# Editing a nanobody against an ImmA/IrrE metallo-endopeptidase

The target is an ImmA/IrrE family metallo-endopeptidase from Actinomycetes.

Target sequence, possibly a single domain: MAAKIVDGVIFICASLTQAARRSALGHELEHIDRGSEHDIPDSWFRRKEEQAVDIIAARKLIELDDLVEALTWTRGLPDRECAWELWTDVHTLTVRIAHLTPDERRYLSNELERRQL

Starting nanobody, numbered sequentially along the chain: EVQLVESGGRLVRTGGSLRLSCAASGSISSIGKMGWFRQAPGKEREVVALILLKLDFTWHADFVKGRFTISRDNAKNTVYLQMNSLKPEDTAVYYCAARDIYDGRRYWGQGTQVTVSS

In silico complex, binder last:
């Protein structure tokens, strides 16, 4: 089970498929009708918290300008060499890129284009 | 110029504990990030744990989470790696590393051997 209600806010795991998200939402709406307690496994909440911690860590560990420089070195490839240049692992690099804000994504794209990448 | 000296690596049994130390000296006022890397025979060097000195923020790779803890002693310019619940796959040379805030220059220690026997 991959959804949770906390203080009236429905949380749905972002890693679920579209079908799973629709199923989880419907399940949570049924629980709202019956009260606040839900059959969301403890592993789901632990995974959600770990994902949030990973996002915060990736943003602190990888500054945007450092990301631009590392991708310039690897000619735009966010690979193991890119992660090495950033003193991080591929997972942390992937999280950083997946959670770029729209402004950050625009800045990164512009900088790479300026550097003909 | 920055010098890093690791110490504390030795042979320990599976399930044992060990603490590594990294003493930093030289022009260290501009060092903003320090950490531990490791390299097993025939494998590439990989990051184990990092500390962002200005933020006092620590990070640990997933393969050591819950077992290893990076820390520092501000008074001694020393960074530590407490290693618990050691496994044979933790066998490697462990390197201390530091990175300058301003120019990104990287410094490495000589490495200290950790061997975990079954």
């Amino acid at each position: 089970m991959a959804a949770k209600i906390v203080d009236g806010v429905i949380f749905i795991c972002a890693s679920l498929t579209q079908a799973a998200r629709r199923s989880a939402l419907g399940h949570e709406l049924e629980h709202i009708d019956r009260g606040s307690e839900h059959d969301i496994p403890d592993s789901w909440f632990r995974r959600k918290e770990e994902q949030a911690v990973d996002i915060i860590a990736a943003r602190k560990l990888i500054e945007l300008d450092d990301l631009v420089e590392a991708l310039t070195w690897t000619r735009g490839l966010p690979d193991r060499e890119c992660a090495w240049e950033l003193w991080t692992d591929v997972h942390t690099l992937t999280v950083r890129i997946a959670h770029l804000t729209p402004d950050e994504r625009r800045y990164l794209s512009n900088e790479l284009e300026r550097r003909q990448l | 110029e920055v010098q890093l000296v690791e110490s504390g690596g030795r042979l320990v049994r599976t399930g044992g504990s060990l603490r590594l130390s990294c003493a930093a000296s030289g022009s260290i006022s501009s060092i903003g990030k320090m950490g531990w890397f490791r390299q097993a025979p025939g494998k590439e060097r990989e990051v184990v744990a990092l500390i962002l000195l200005k933020l006092d923020f620590t990070w640990h790779a997933d393969f050591v989470k819950g077992r290893f803890t990076i820390s520092r002693d501000n008074a001694k310019n020393t960074v530590y790696l407490q290693m618990n619940s050691l496994k044979p796959e933790d066998t490697a040379v462990y390197y201390c590393a530091a990175r300058d805030i301003y120019d990104g220059r990287r410094y490495w220690g000589q490495g200290t051997q950790v061997t975990v026997s079954s």

All structures and outcomes here come from computation, not from an assay.

## 1. Positions 52 and 98

Are L to D at position 52 and A to V at position 98 predicted to raise affinity, lower it or leave it alone? They are predicted to lower it sharply.

The nanobody's L52, in CDR2, rests against target K60 and L61, while its A98 only grazes target W87. The edited design has no reliable pose. A charge in a hydrophobic contact is a plausible cause, though either edit could be responsible.

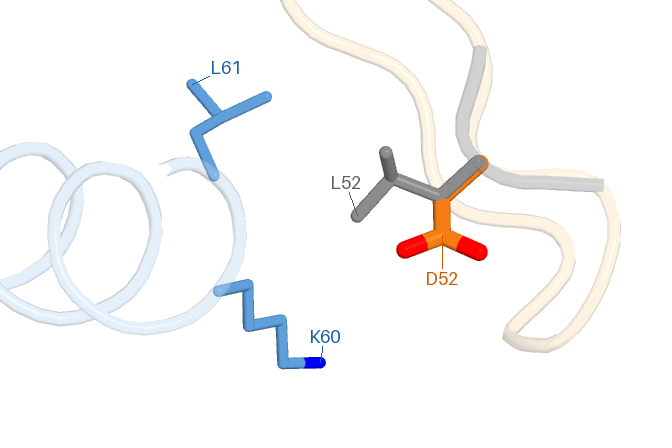
L to D at position 52, overlaid on the earlier pose near target K60 and L61, with the old side chain gray, the new one orange and target residues blue. Dashes in these pictures mark polar contacts in a single prediction; some don't hold up in repeat predictions, and the text doesn't count them.

## 2. Positions 50, 52 and 99

Do L to F at position 50, L to N at position 52 and R to Y at position 99 leave the target more firmly bound in the prediction? No, the modelled hold is far weaker than the starting design's.

Both original leucines touch target L61, and the arginine lies against target W87. With all three replaced, the nanobody cannot be placed with confidence, and no single edit can be blamed.

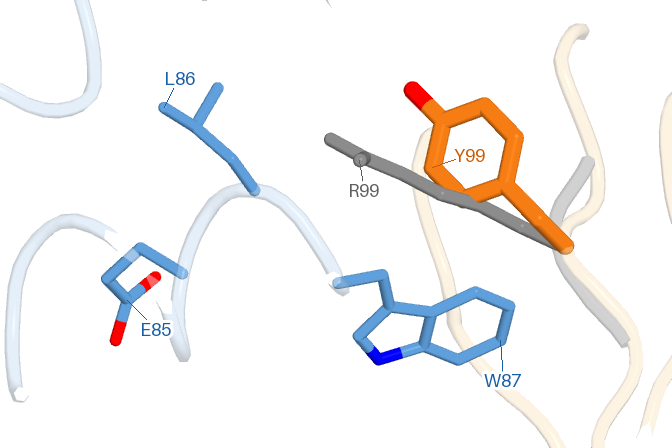
R to Y at position 99, overlaid on the earlier pose beside target E85, L86 and W87.

## 3. Positions 33, 57 and 106

How does a design with K to N at position 33, F to L at position 57 and R to D at position 106 fare? It is predicted to fare much worse.

Originally, the nanobody's K33 hydrogen-bonds to the backbone of target L61, its F57 covers target A57 and K60, and its R106 forms a salt bridge with target E85. No dependable pose remains. Aspartate might repel E85, but that is only one possible cause.

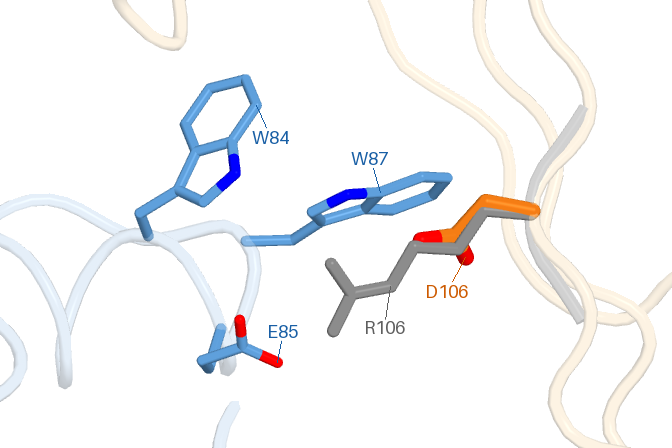
R to D at position 106, overlaid on the earlier pose beside target W84, E85 and W87.

## 4. Position 102

What does Y to V at position 102 do to predicted affinity? The edit is computed to be roughly neutral.

Neither side chain at this CDR3 position keeps in contact with the target. Elsewhere, the nanobody's R99 gains a salt bridge to target D66, without evident benefit. The starting sequence remains the best design so far.

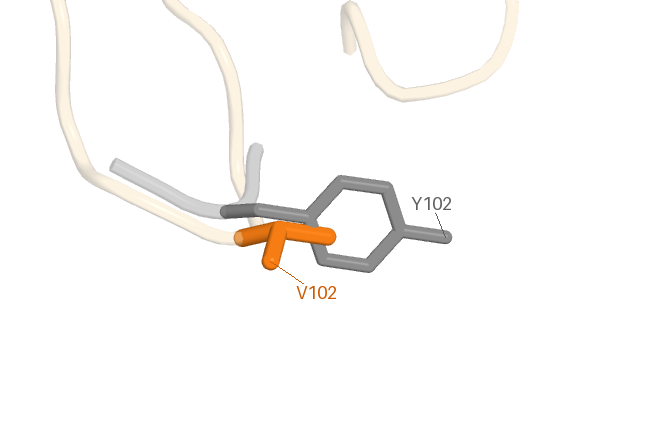
Y to V at position 102, with no target residue near enough to draw.

## 5. Positions 50 and 57

Is the target expected to be held more firmly with L to T at position 50 and F to M at position 57? No, much less firmly, according to the prediction.

The leucine meets target L61, and the phenylalanine meets target A57 and K60. After the edits, the pose is uncertain. A smaller, polar threonine and a flexible methionine may together cover this patch poorly.

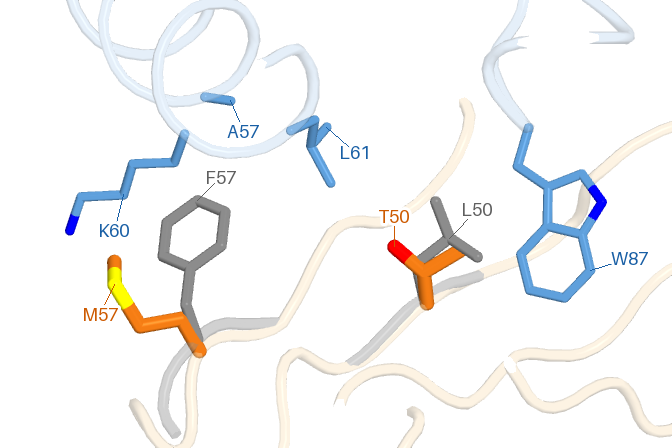
F to M at position 57 and L to T at position 50, overlaid on the earlier pose with target A57, K60, L61 and W87.

## 6. Position 59

How does W to V at position 59 compare with the best design so far? It comes out far worse in the model.

The nanobody's W59 lies against target L61 and D89, and this edit alone leaves no convincing pose. Valine is probably too small to span the surface that tryptophan's double ring covers.

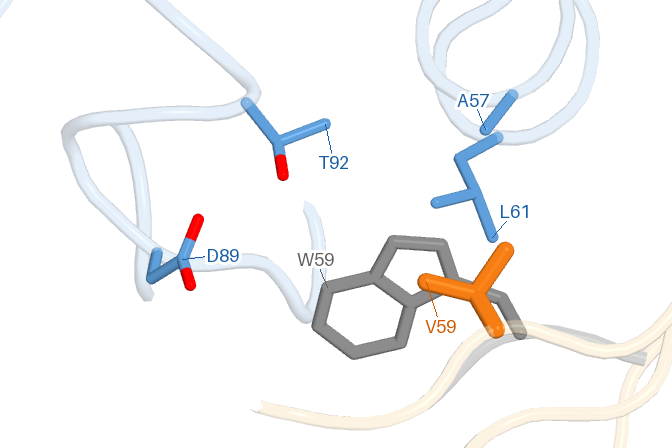
W to V at position 59, with target A57, L61, D89 and T92.

## 7. Position 99

Does R to Y at position 99 enhance, reduce or preserve computed affinity? It is predicted to reduce it.

Tyrosine sits against target W87 as arginine does, but the nanobody's K33 loses its hydrogen bond to the backbone of target L61. The rigid ring may disturb the arrangement around W87, which K33 also touches. An edit can keep its own contact and still cost another.

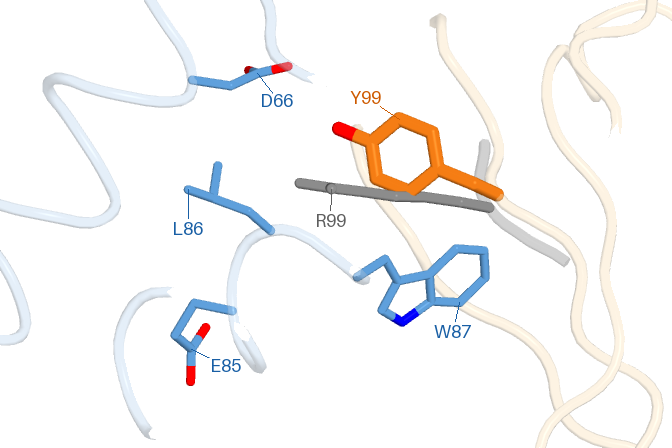
R to Y at position 99, with target D66, E85, L86 and W87.

## 8. Positions 99 and 106

Do R to E at position 99 and R to Y at position 106 tighten the modelled grip? No, it is predicted to loosen greatly.

Both arginines contact target W87, and the one at 106 also pairs with target E85. Their replacement leaves no trustworthy pose. Removing two positive charges and adding a negative one likely suits this acidic neighbourhood badly.

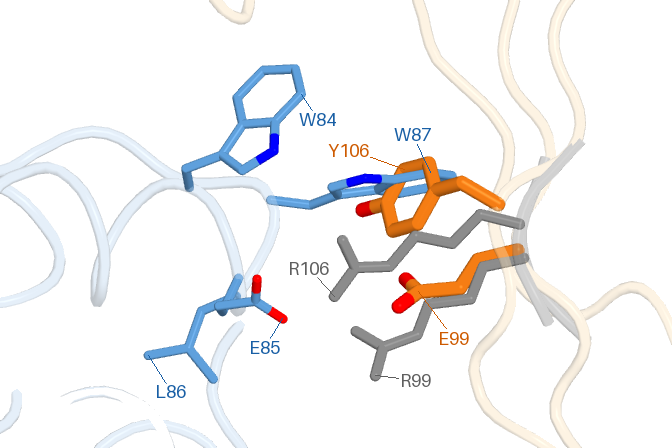
R to E at position 99 and R to Y at position 106, overlaid on the earlier pose with target W84, E85, L86 and W87.

## 9. Position 99

How does R to K at position 99 fare? It is predicted to do about as well as the starting design, and is not kept.

Lysine preserves the contact with target W87. Set beside the tyrosine result, this suggests that a long, flexible, positive side chain suits the position.

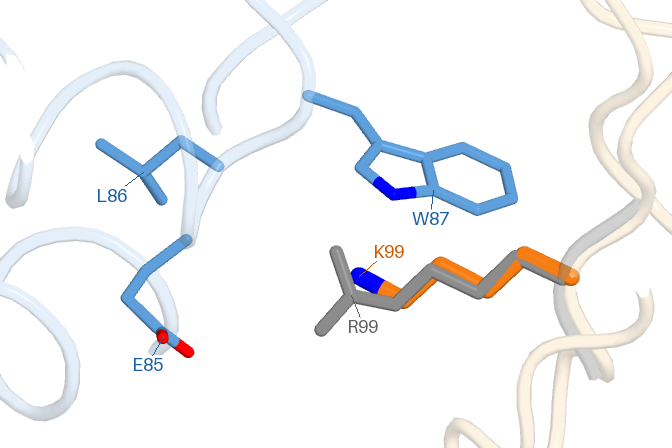
R to K at position 99, with target E85, L86 and W87.

## 10. Positions 101 and 106

What is the expected effect on affinity of I to S at position 101 with R to K at position 106? Predicted affinity rises, making this the best design so far.

Position 101 has no lasting target contact before or after. At 106, lysine keeps the hydrogen bond to target E85's backbone and the contact with target W87, though this model lacks arginine's packing and salt bridge with E85. The nanobody's R99 gains a salt bridge to target D66, but that also appears in design 4 without benefit, so the contacts do not clearly explain the gain.

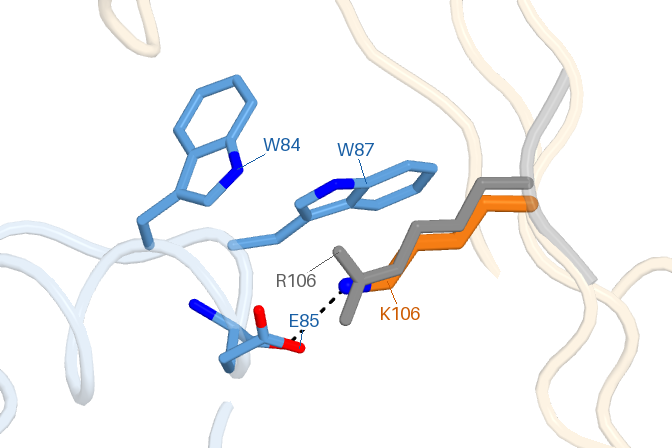
R to K at position 106, with target W84, E85 and W87.

## 11. Positions 34, 50 and 54

Do M to V at position 34, L to I at position 50 and K to L at position 54 give a firmer predicted hold? Yes, the modelled hold is firmer, and all three edits carry forward.

Isoleucine at 50 keeps the contact with target L61 and also reaches target W87, while the nanobody's F57 now touches L61 too. Positions 34 and 54 have no steady target contact either way. Closer hydrophobic packing is a reasonable explanation, but no edit is tested alone.

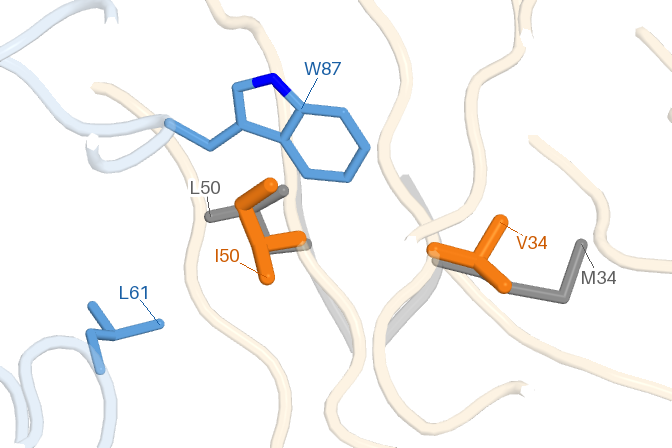
L to I at position 50 and M to V at position 34, with target L61 and W87.

## 12. Position 33

How does K to F at position 33 do against design 11? It is predicted to do far worse.

The lysine donates a hydrogen bond to the backbone of target L61 and leans on target W87. With phenylalanine, no reliable pose emerges. Its ring cannot make that bond and may be too bulky for the space.

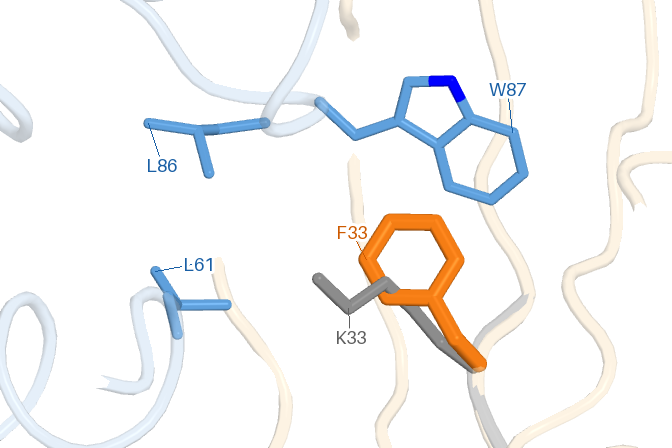
K to F at position 33, overlaid on the earlier pose with target L61, L86 and W87.

## 13. Positions 33, 50 and 106

Where do K to D at position 33, I to L at position 50 and K to D at position 106 take predicted affinity? They take it steeply down.

In the best design so far, the two lysines hydrogen-bond to the backbones of target L61 and E85, and the nanobody's K106 now shows a salt bridge to E85 too. The edited design cannot be confidently positioned. Leucine at 50 is tolerated earlier, so suspicion falls on the aspartates, which cannot donate those bonds.

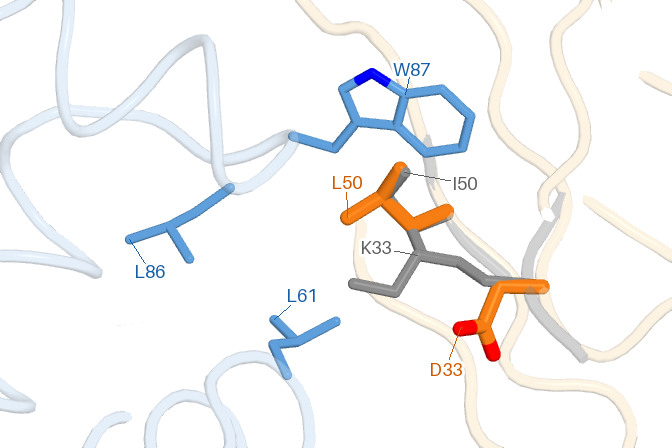
K to D at position 33 and I to L at position 50, overlaid on the earlier pose with target L61, L86 and W87.

## 14. Positions 57 and 106

Is modelled binding firmer with F to L at position 57 and K to D at position 106? No, it is predicted to be much weaker.

The phenylalanine spans target A57, K60 and L61, and the lysine pairs with target E85. As in design 3, which shares both replacements, the pose becomes uncertain. Lost packing and charge repulsion could each contribute.

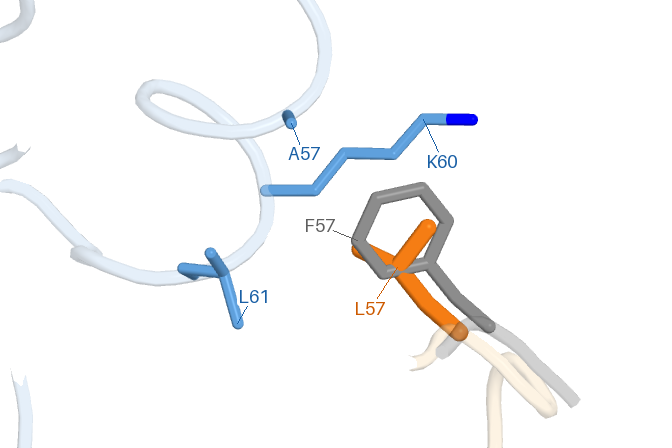
F to L at position 57, with target A57, K60 and L61.

## 15. Position 57

How does F to D at position 57 fare? It fares far worse in the prediction.

Aspartate still touches target K60 and even forms a salt bridge with it, but gives up target A57 and L61. The nanobody's L55 also loses its contact with K60. The new charge pair apparently cannot make up for the hydrophobic coverage lost.

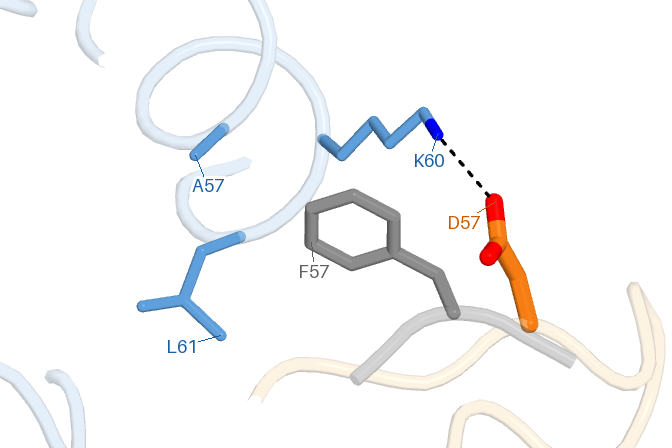
F to D at position 57, with target A57, K60 and L61.

## 16. Position 55

Does L to V at position 55 raise, lower or maintain expected affinity? Predicted affinity stays about the same, and the edit is dropped.

Leucine reaches target K60, whereas the shorter valine makes no consistent contact. That interaction seems dispensable.

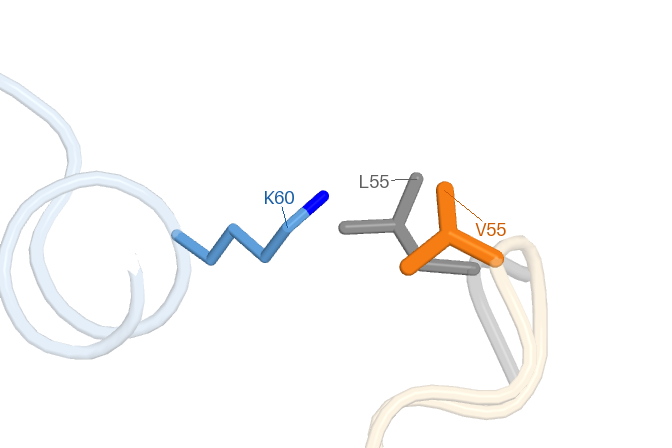
L to V at position 55, with target K60.

## 17. Position 55

Does L to Q at position 55 leave the target more firmly bound in the model? Yes, predicted binding is firmer, and this becomes the best design so far.

Glutamine gives up the contact with target K60 and only brushes target E63. A polar side chain may suit this charged edge better than leucine or valine, though so faint a contact does not establish the reason.

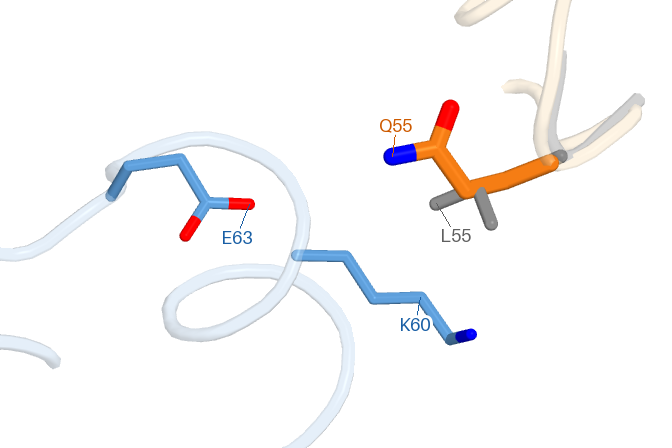
L to Q at position 55, with target K60 and E63.

## 18. Position 99

How does R to K at position 99 fare when added to design 17? The two are predicted to be about equal, so arginine stays.

Either residue forms a salt bridge with target D66 and rests on target W87. As in design 9, their shared charge and long reach appear sufficient.

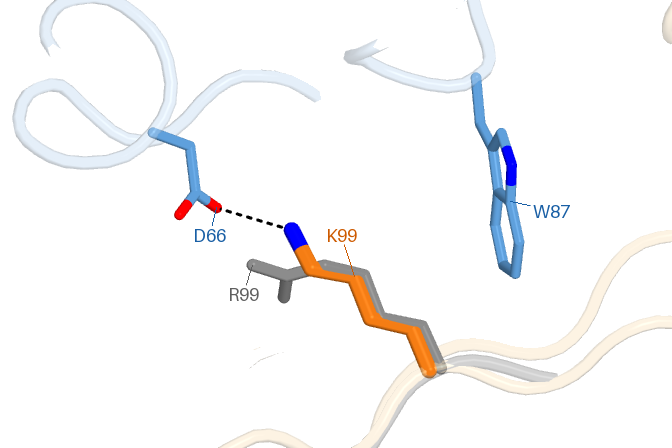
R to K at position 99, with target D66 and W87.

## What the predictions favor

Design 17 is the best overall and is predicted to be far better than the start. It carries M to V at position 34, L to I at position 50, K to L at position 54, L to Q at position 55, I to S at position 101 and R to K at position 106.

Final sequence: EVQLVESGGRLVRTGGSLRLSCAASGSISSIGKVGWFRQAPGKEREVVAIILLLQDFTWHADFVKGRFTISRDNAKNTVYLQMNSLKPEDTAVYYCAARDSYDGRKYWGQGTQVTVSS

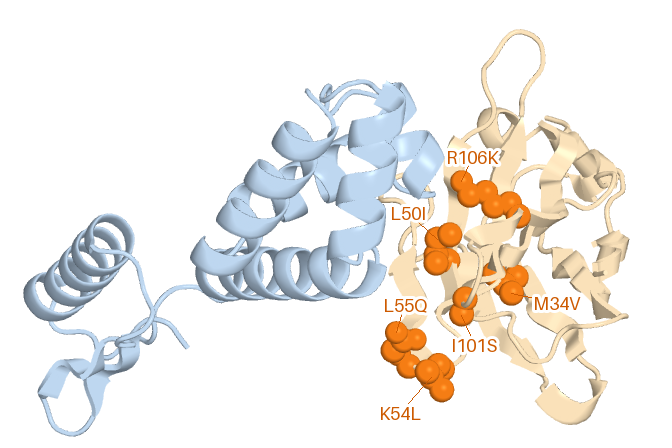
The final complex, with the target pale blue, the nanobody pale orange and side chains that differ from the start as orange spheres.

Over target A57, K60 and L61, the predictions favor a hydrophobic CDR2: isoleucine at 50, leucine at 52 and large aromatics at 57 and 59. The evidence is most direct for the aromatics, where single edits to aspartate and valine, respectively, are very costly. At the edge, position 55 does best with polar glutamine.

Around target W87, they favor long, positive side chains at nanobody positions 33, 99 and 106. Lysine at 33 bonds to target L61's backbone, arginine or lysine at 99 pairs with target D66, and lysine or arginine at 106 engages target E85.

The nanobody's framework supplies most of the rest: F37, R45 and W108 meet target W84, V47 meets target T88, and E44 pairs with target R80. Its F37 and W108 also join A97 of CDR3 against target W87. These positions are never edited, so their tolerance is unknown.

The predictions argue against shrinking the CDR2 aromatics, adding polar groups to the hydrophobic patch, placing rings at 33 or 99, and making any of the three positive positions acidic.